Designing a nanobody against prephenate dehydrogenase

A tyrosine on a target helix stood out at this site, offering a broad ring for packing among small hydrophobic and charged neighbours. The target was prephenate dehydrogenase from Planctobacterium marinum, possibly just one domain. All structures and binding effects here were computed, not measured.

Target sequence: MDAVLEKLNENLQVLYRRAVDADSALDQLSSQGKAKHKAIFPADAGFTVTSERFAPYIAELSNDISDMQAMGAEADKTAALSAVVKKMESLFVTLAQFKGVLAES

Starting nanobody: EVQLVESGGGLVQPGGSLRLSCAASGVTGPVFLSGWFRQAPGKGREFVATHSTSGSSSRTNYADSVKGRFTISRDNAGNSVYLQMNSLRAEDTAVYYCLFLLRSRGKSPGNFQYWGQGTQVTVSS

Predicted structure:
């Protein structure tokens, strides 16, 4: 469990840094009139937040890891871990796609 | 060292108002996001509101259950974030936690997220 939590926190730091850069790029596009007002993930993507920026999704993921860490030993951590991993994967994929779009412009 | 202290919780009747404060000390860089989460008895901690800034613009985001009743704001000069809670309902009873995500400028992996200890809000007649 400690090794798993350490890996999750490492991945969260990577996602966080990419989210900071991506949100800055989105702000730049918005200031130029080039941004669309569209949520990063749809409401059915498993996130509780809905936002046009990455930061609130990072905050939700941070909370999910903290909640999982606070669960008792007898709790079903497998489902919580699976949900966190799915959210991390979605963020990694979407951030990579967004960065690819920026590089083509 | 960054420390967050929540205050402003308490007992209030349905329909009442409270204002939560979260004072951050030791913050020496820009903040990427600050926000509020809450945990009701026997439940997981859930998103309530976030405030993020980029350049001169800011953005707020609210859980559907609190939209129109709660307002998040931030004091740029004091590194504080606030949650104004109006038209409170029994379902708002929870421990409220503040969160700060700092903008990293270095390559050091140092801690970028900070949580407060929580403040109790109880809505009961």

Numbering runs sequentially along each chain, without an antibody scheme. Residues are the nanobody's unless marked as the target's. Each trial modified the best design so far, called the template.

1. T50R+S52N+P109R+F112Y. T50 and S52 grazed target P56 and A55, P109 made a backbone hydrogen bond to target Q13, and F112 packed against target L12, Q13 and Y16. With these applied, predicted binding weakened sharply. No reliable pose emerged, so no single substitution could be blamed.

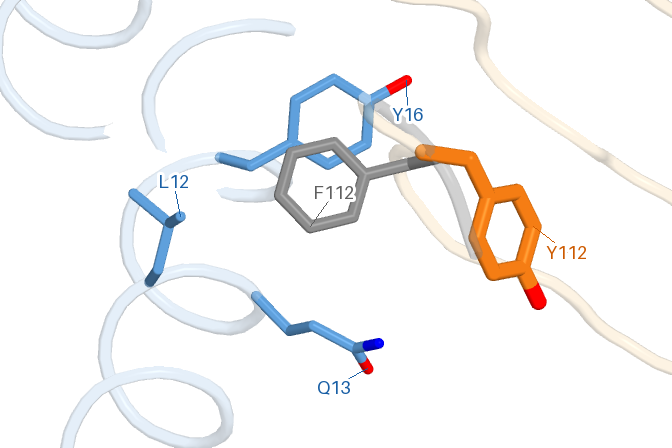
F112Y overlaid near target L12, Q13 and Y16, with the old side chain gray, the new orange and target residues blue. Here and below, any dashes link polar atoms that lie close in one sampled model; the text counts only contacts that most of the models share.

2. F32W+L101I+G106S. F32 in CDR1 lay against target Y16, A19, V20, D23 and A55. In CDR3, L101 touched target I58 and A59, and G106 brushed target R17. The model reported greatly improved binding, and this became the template. W32 kept its neighbours, reached target I58 and hydrogen-bonded to target D23. I101 traded target I58 for Y16, while S106 stayed peripheral. The larger indole ring plausibly filled the site better, though it was not tested alone.

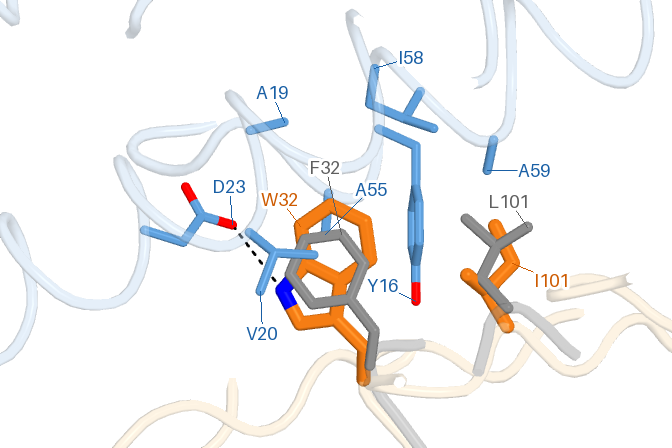
F32W+L101I among target Y16, V20, D23, I58 and A59.

3. F112L. This CDR3 ring spanned target L12, Q13 and Y16. Predicted affinity fell below the template's. Leucine packed only against target Y16, with a backbone hydrogen bond to target Q13. Despite new framework contacts, I101 lost target A59 and Q113 lost its bond to target S62. Leucine probably covered too little of the helix.

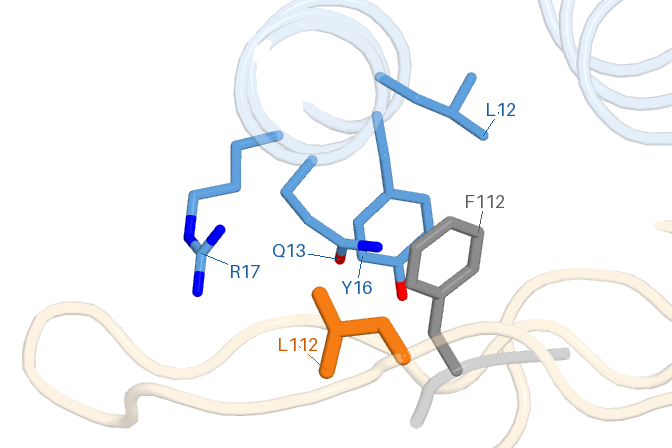
F112L beside target L12, Q13 and Y16.

4. G55I+R105S+S106Y. G55 skimmed target D27, R105 had no stable partner, and S106 brushed target R17. The short version was likely much worse binding. The model found no convincing pose. Bulky replacements for two small loop residues may have caused crowding.

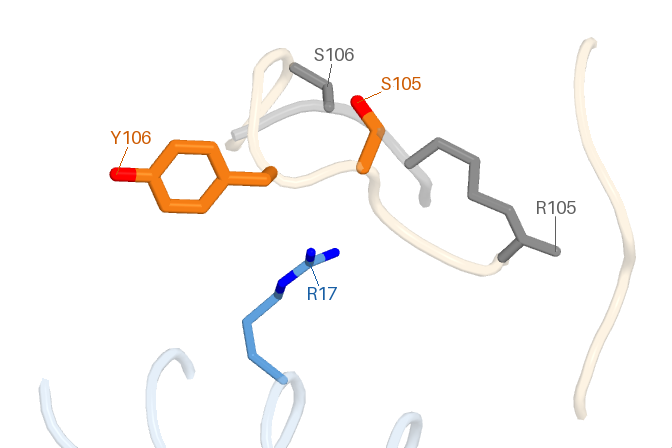
S106Y+R105S overlaid near target R17.

5. L102R. L102 in CDR3 hydrogen-bonded to target Y16 through its backbone. What this did, basically, was boost predicted binding, making it the template. Arginine kept that bond, while R59 gained a salt bridge to target E52 and P109 settled against target Y16. With no new contact from arginine itself, the benefit was presumably indirect.

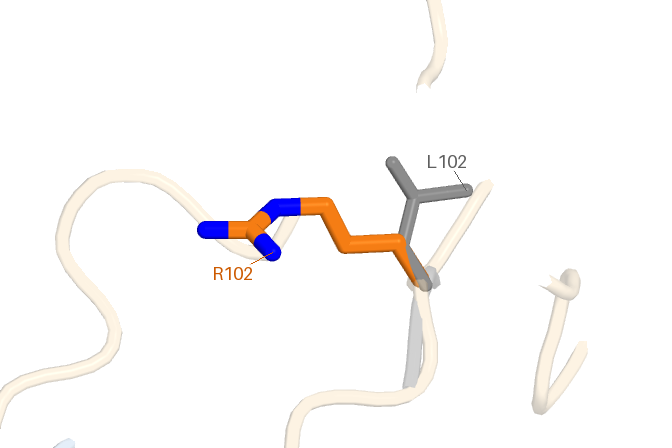
L102R, with no target residue close enough to draw.

6. L33F+S54G+R59V+G110K. L33 rested on target A55, P56 and A59, and S54 hydrogen-bonded to target D27. R59 paired with target E52 and lay against target R53, while G110's backbone bonded to target Q13. Once these went in, binding was expected to weaken greatly. No dependable pose remained, possibly because two polar side-chain contacts were removed together.

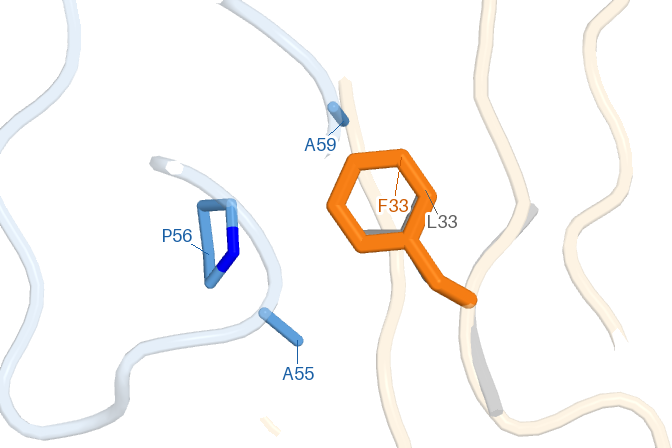
L33F overlaid near target A55, P56 and A59.

7. R105Q+K107Q+G110L. R105 and K107 brushed target R17, R105 also grazed target S24, and G110 had its backbone bond to target Q13. The model returned severely impaired binding, without a credible pose. Since the basic residues touched so little, losing glycine's flexibility was a possible cause.

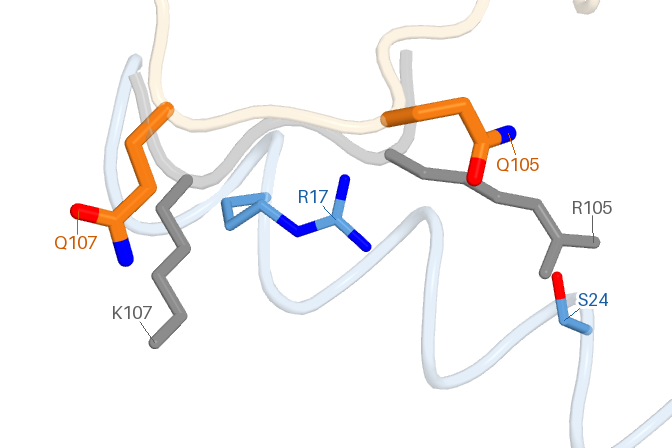
R105Q+K107Q overlaid near target R17 and S24.

8. G29E+S34A+R102L+S104L. G29 and S34 in CDR1 had no lasting target contact. R102's backbone bonded to target Y16, and S104's to target Y16 and R17, with S104 also packing on that tyrosine. Predicted affinity improved over the template, and all four were carried forward, undoing L102R. The substituted positions kept the same contacts and P109 left target Y16, so the contacts did not explain the gain.

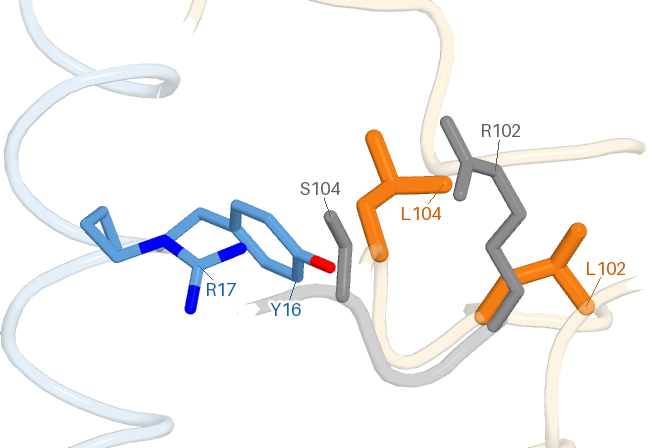
S104L+R102L beside target Y16 and R17.

9. S54D. This CDR2 serine hydrogen-bonded to target D27. In short, binding was likely unchanged, and the template stayed. Aspartate formed a salt bridge with target R53 but pressed against the like-charged target D27. G55 lost its backbone bond to target D27, and R105 gained one to target R17. The gains and losses apparently cancelled.

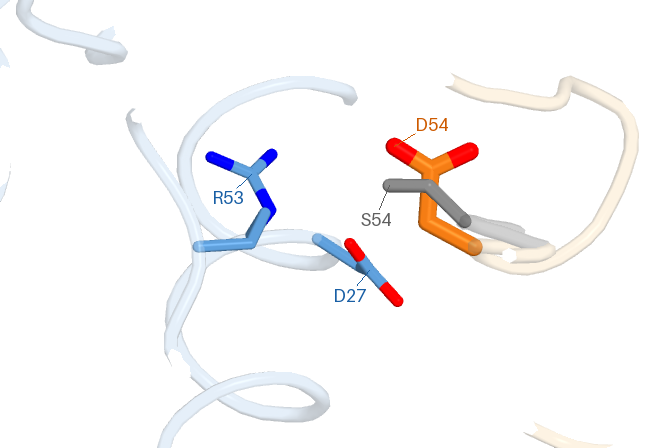
S54D near target D27 and R53.

10. S54F+R59S+I101M+F112L. S54 bonded to target D27, R59 paired with target E52, I101 touched target Y16 and A59, and F112 spanned target L12, Q13 and Y16. Their basic effect was to cut predicted binding steeply. F54 and M101 packed more widely, but S59 lost contact, L112 missed target L12, and L104 lost its backbone bonds. Extra packing and new hydrogen bonds elsewhere seemingly could not compensate.

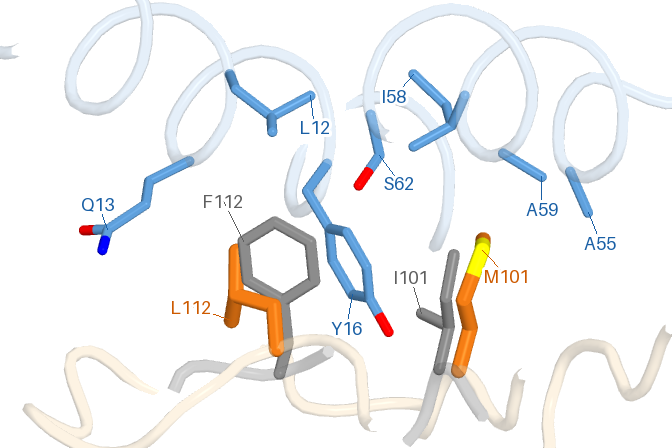
I101M+F112L among target L12, Q13, Y16, I58 and A59.

11. W32K+T50Y+S106T+G110F. W32 filled the patch around target Y16, V20 and I58, and T50 grazed target P56. The backbones of S106 and G110 bonded to target R17 and Q13, respectively. With these applied, modelled binding weakened drastically, leaving no trustworthy pose. Charged lysine was probably a poor match for that largely hydrophobic patch.

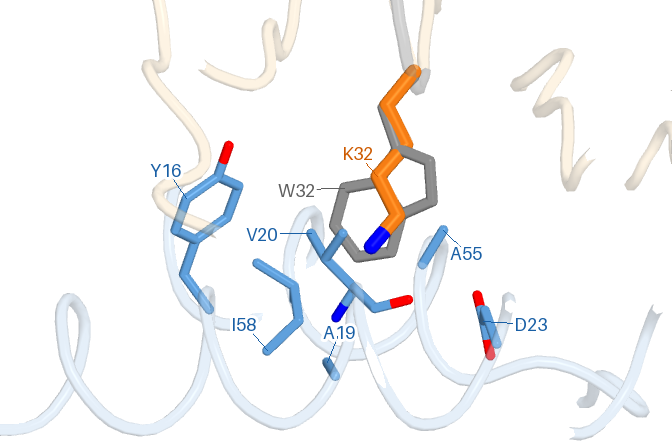
W32K overlaid near target Y16, V20, D23 and I58.

12. W32F+S52G+L104S+P109L. W32 occupied that same patch, S52 skimmed target A55, L104 engaged target Y16 and R17, and P109 leaned on target Q13. The model indicated heavily impaired binding and could not place the nanobody confidently. F32 and S104 had both docked in earlier designs, so those reversions alone seemed an incomplete explanation.

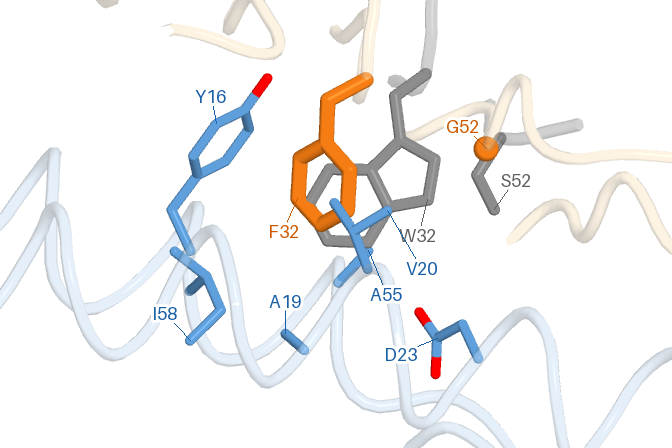
W32F+S52G near target Y16, V20, A55 and I58.

13. S54T+G110Y+Q113G. S54 bonded to target D27, G110's backbone bonded to target Q13, and Q113 brushed target L12 and S62. Predicted affinity dropped far below the template's. T54 merely grazed target S24, Y110 had no stable contact, and G113 only skimmed target S62. G55 and L104 also lost backbone bonds, suggesting that both CDR2 and CDR3 had loosened.

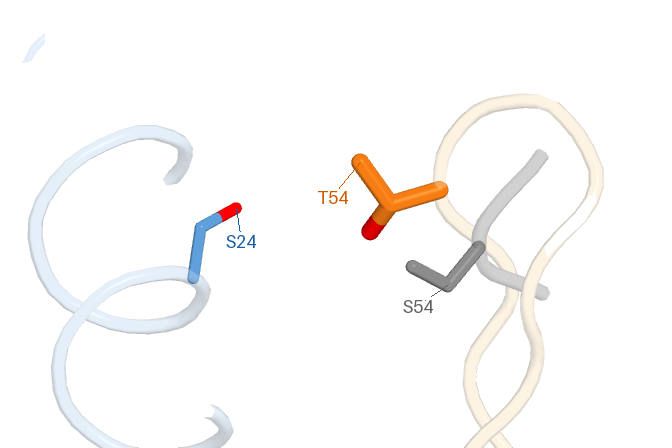
S54T near target S24, with the old binder overlaid on the new pose.

14. W32V+R103Y+P109Y. W32 covered its broad patch, R103 packed against target V20, and P109 against target Q13. The upshot was likely far worse binding. Y103 kept its contact, but V32 only grazed target V20, Y109 hardly reached target Q13, and G55 lost its bond to target D27. Valine was probably too small to replace the ring.

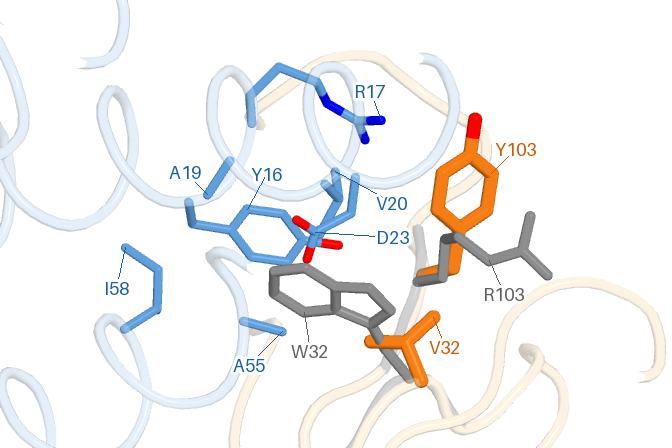
W32V+R103Y near target Y16, V20 and I58.

15. L104S+P109S+F112D. L104 engaged target Y16 and R17, P109 touched target Q13, and F112 covered target L12, Q13 and Y16. Essentially, these slashed predicted binding. No reliable pose was found. Putting a carboxylate where a hydrophobic ring had packed was a plausible cause.

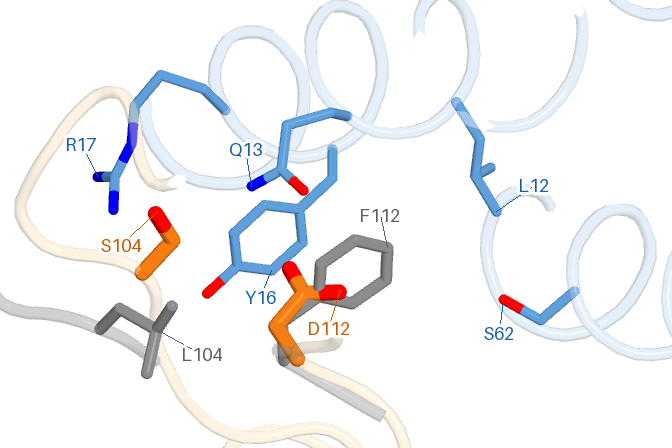
F112D+L104S overlaid near target L12, Q13, Y16 and R17.

16. P109D. This CDR3 proline rested against target Q13. With aspartate there, binding was predicted to hold about steady, and the template was kept. D109 made no lasting contact, suggesting that proline's packing had contributed little.

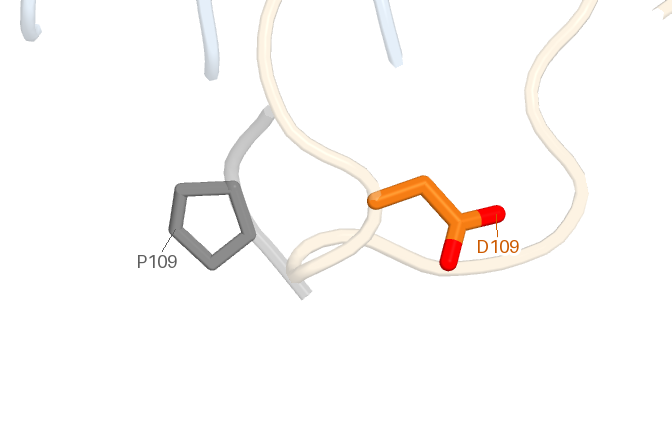
P109D, with the old binder overlaid and no target residue close enough to draw.

17. L99A+L102V+R103E. L99 packed against target A59, L102's backbone bonded to target Y16, and R103 touched target V20. The model's verdict was much poorer binding. V102 and E103 preserved their contacts, but A99 lost its partner and G55 lost its bond to target D27. Shortening L99 may have left a gap, though the charge reversal could also have mattered.

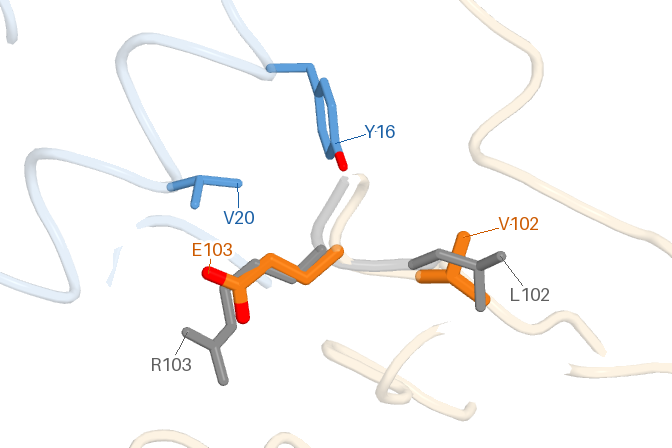
R103E+L102V beside target Y16 and V20.

18. L33P+S52T+R59M. L33 sat on target A55, P56 and A59, S52 skimmed target A55, and R59 paired with target E52. Predicted affinity ended up far below the template's. The nanobody docked differently, with P33 on target Y16, T52 on target Q13, and M59 near target N9 and E10. Losing leucine's packing and the salt bridge together may have unseated it.

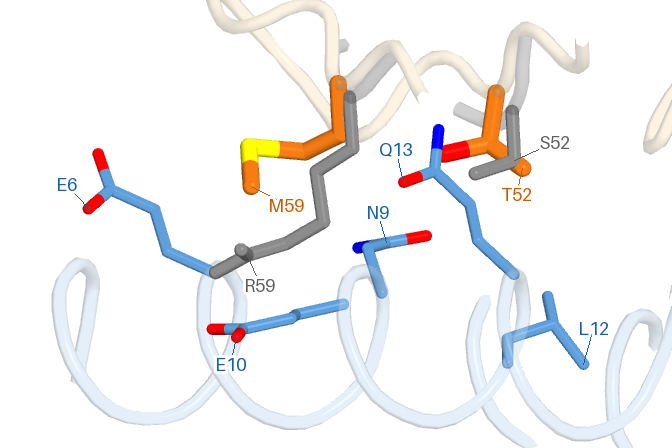
R59M+S52T near target N9, E10 and Q13, with the old binder overlaid on the new pose.

The best design came from trial 8 and carried G29E+F32W+S34A+L101I+S104L+G106S. It was predicted to bind far better than the start, with a confidently modelled interface.

Final nanobody: EVQLVESGGGLVQPGGSLRLSCAASGVTEPVWLAGWFRQAPGKGREFVATHSTSGSSSRTNYADSVKGRFTISRDNAGNSVYLQMNSLRAEDTAVYYCLFILRLRSKSPGNFQYWGQGTQVTVSS

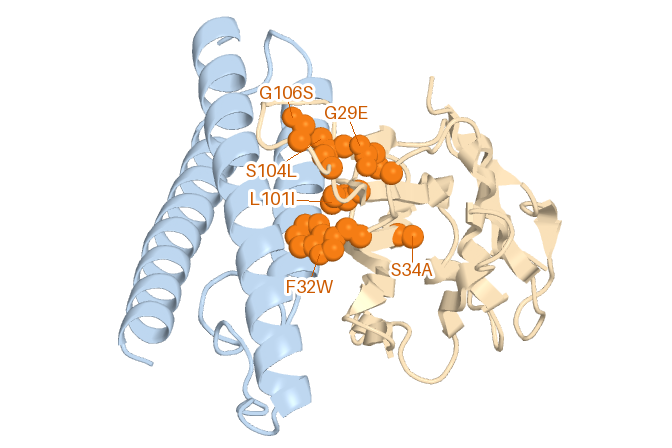
The final complex, with the target pale blue, the nanobody pale orange and changed side chains as orange spheres.

The predictions favored a large aromatic at 32, best seen with tryptophan, against target Y16, A19, V20 and I58. They favored phenylalanine at 112 across target L12, Q13 and Y16, and aliphatic residues at 33, 99 and 101 around target A59. CDR3 held target Q13, Y16 and R17 largely through backbone hydrogen bonds. At the polar edge, the best design paired S54 with target D27 and R59 with target E52, while framework F37, R45 and W115 met target N63.

Aspartate was tolerated at 54 and 109. The predictions argued against shrinking F112 and, less firmly because those substitutions came in groups, against small or charged residues at 32, replacing G110, or giving up R59's salt bridge.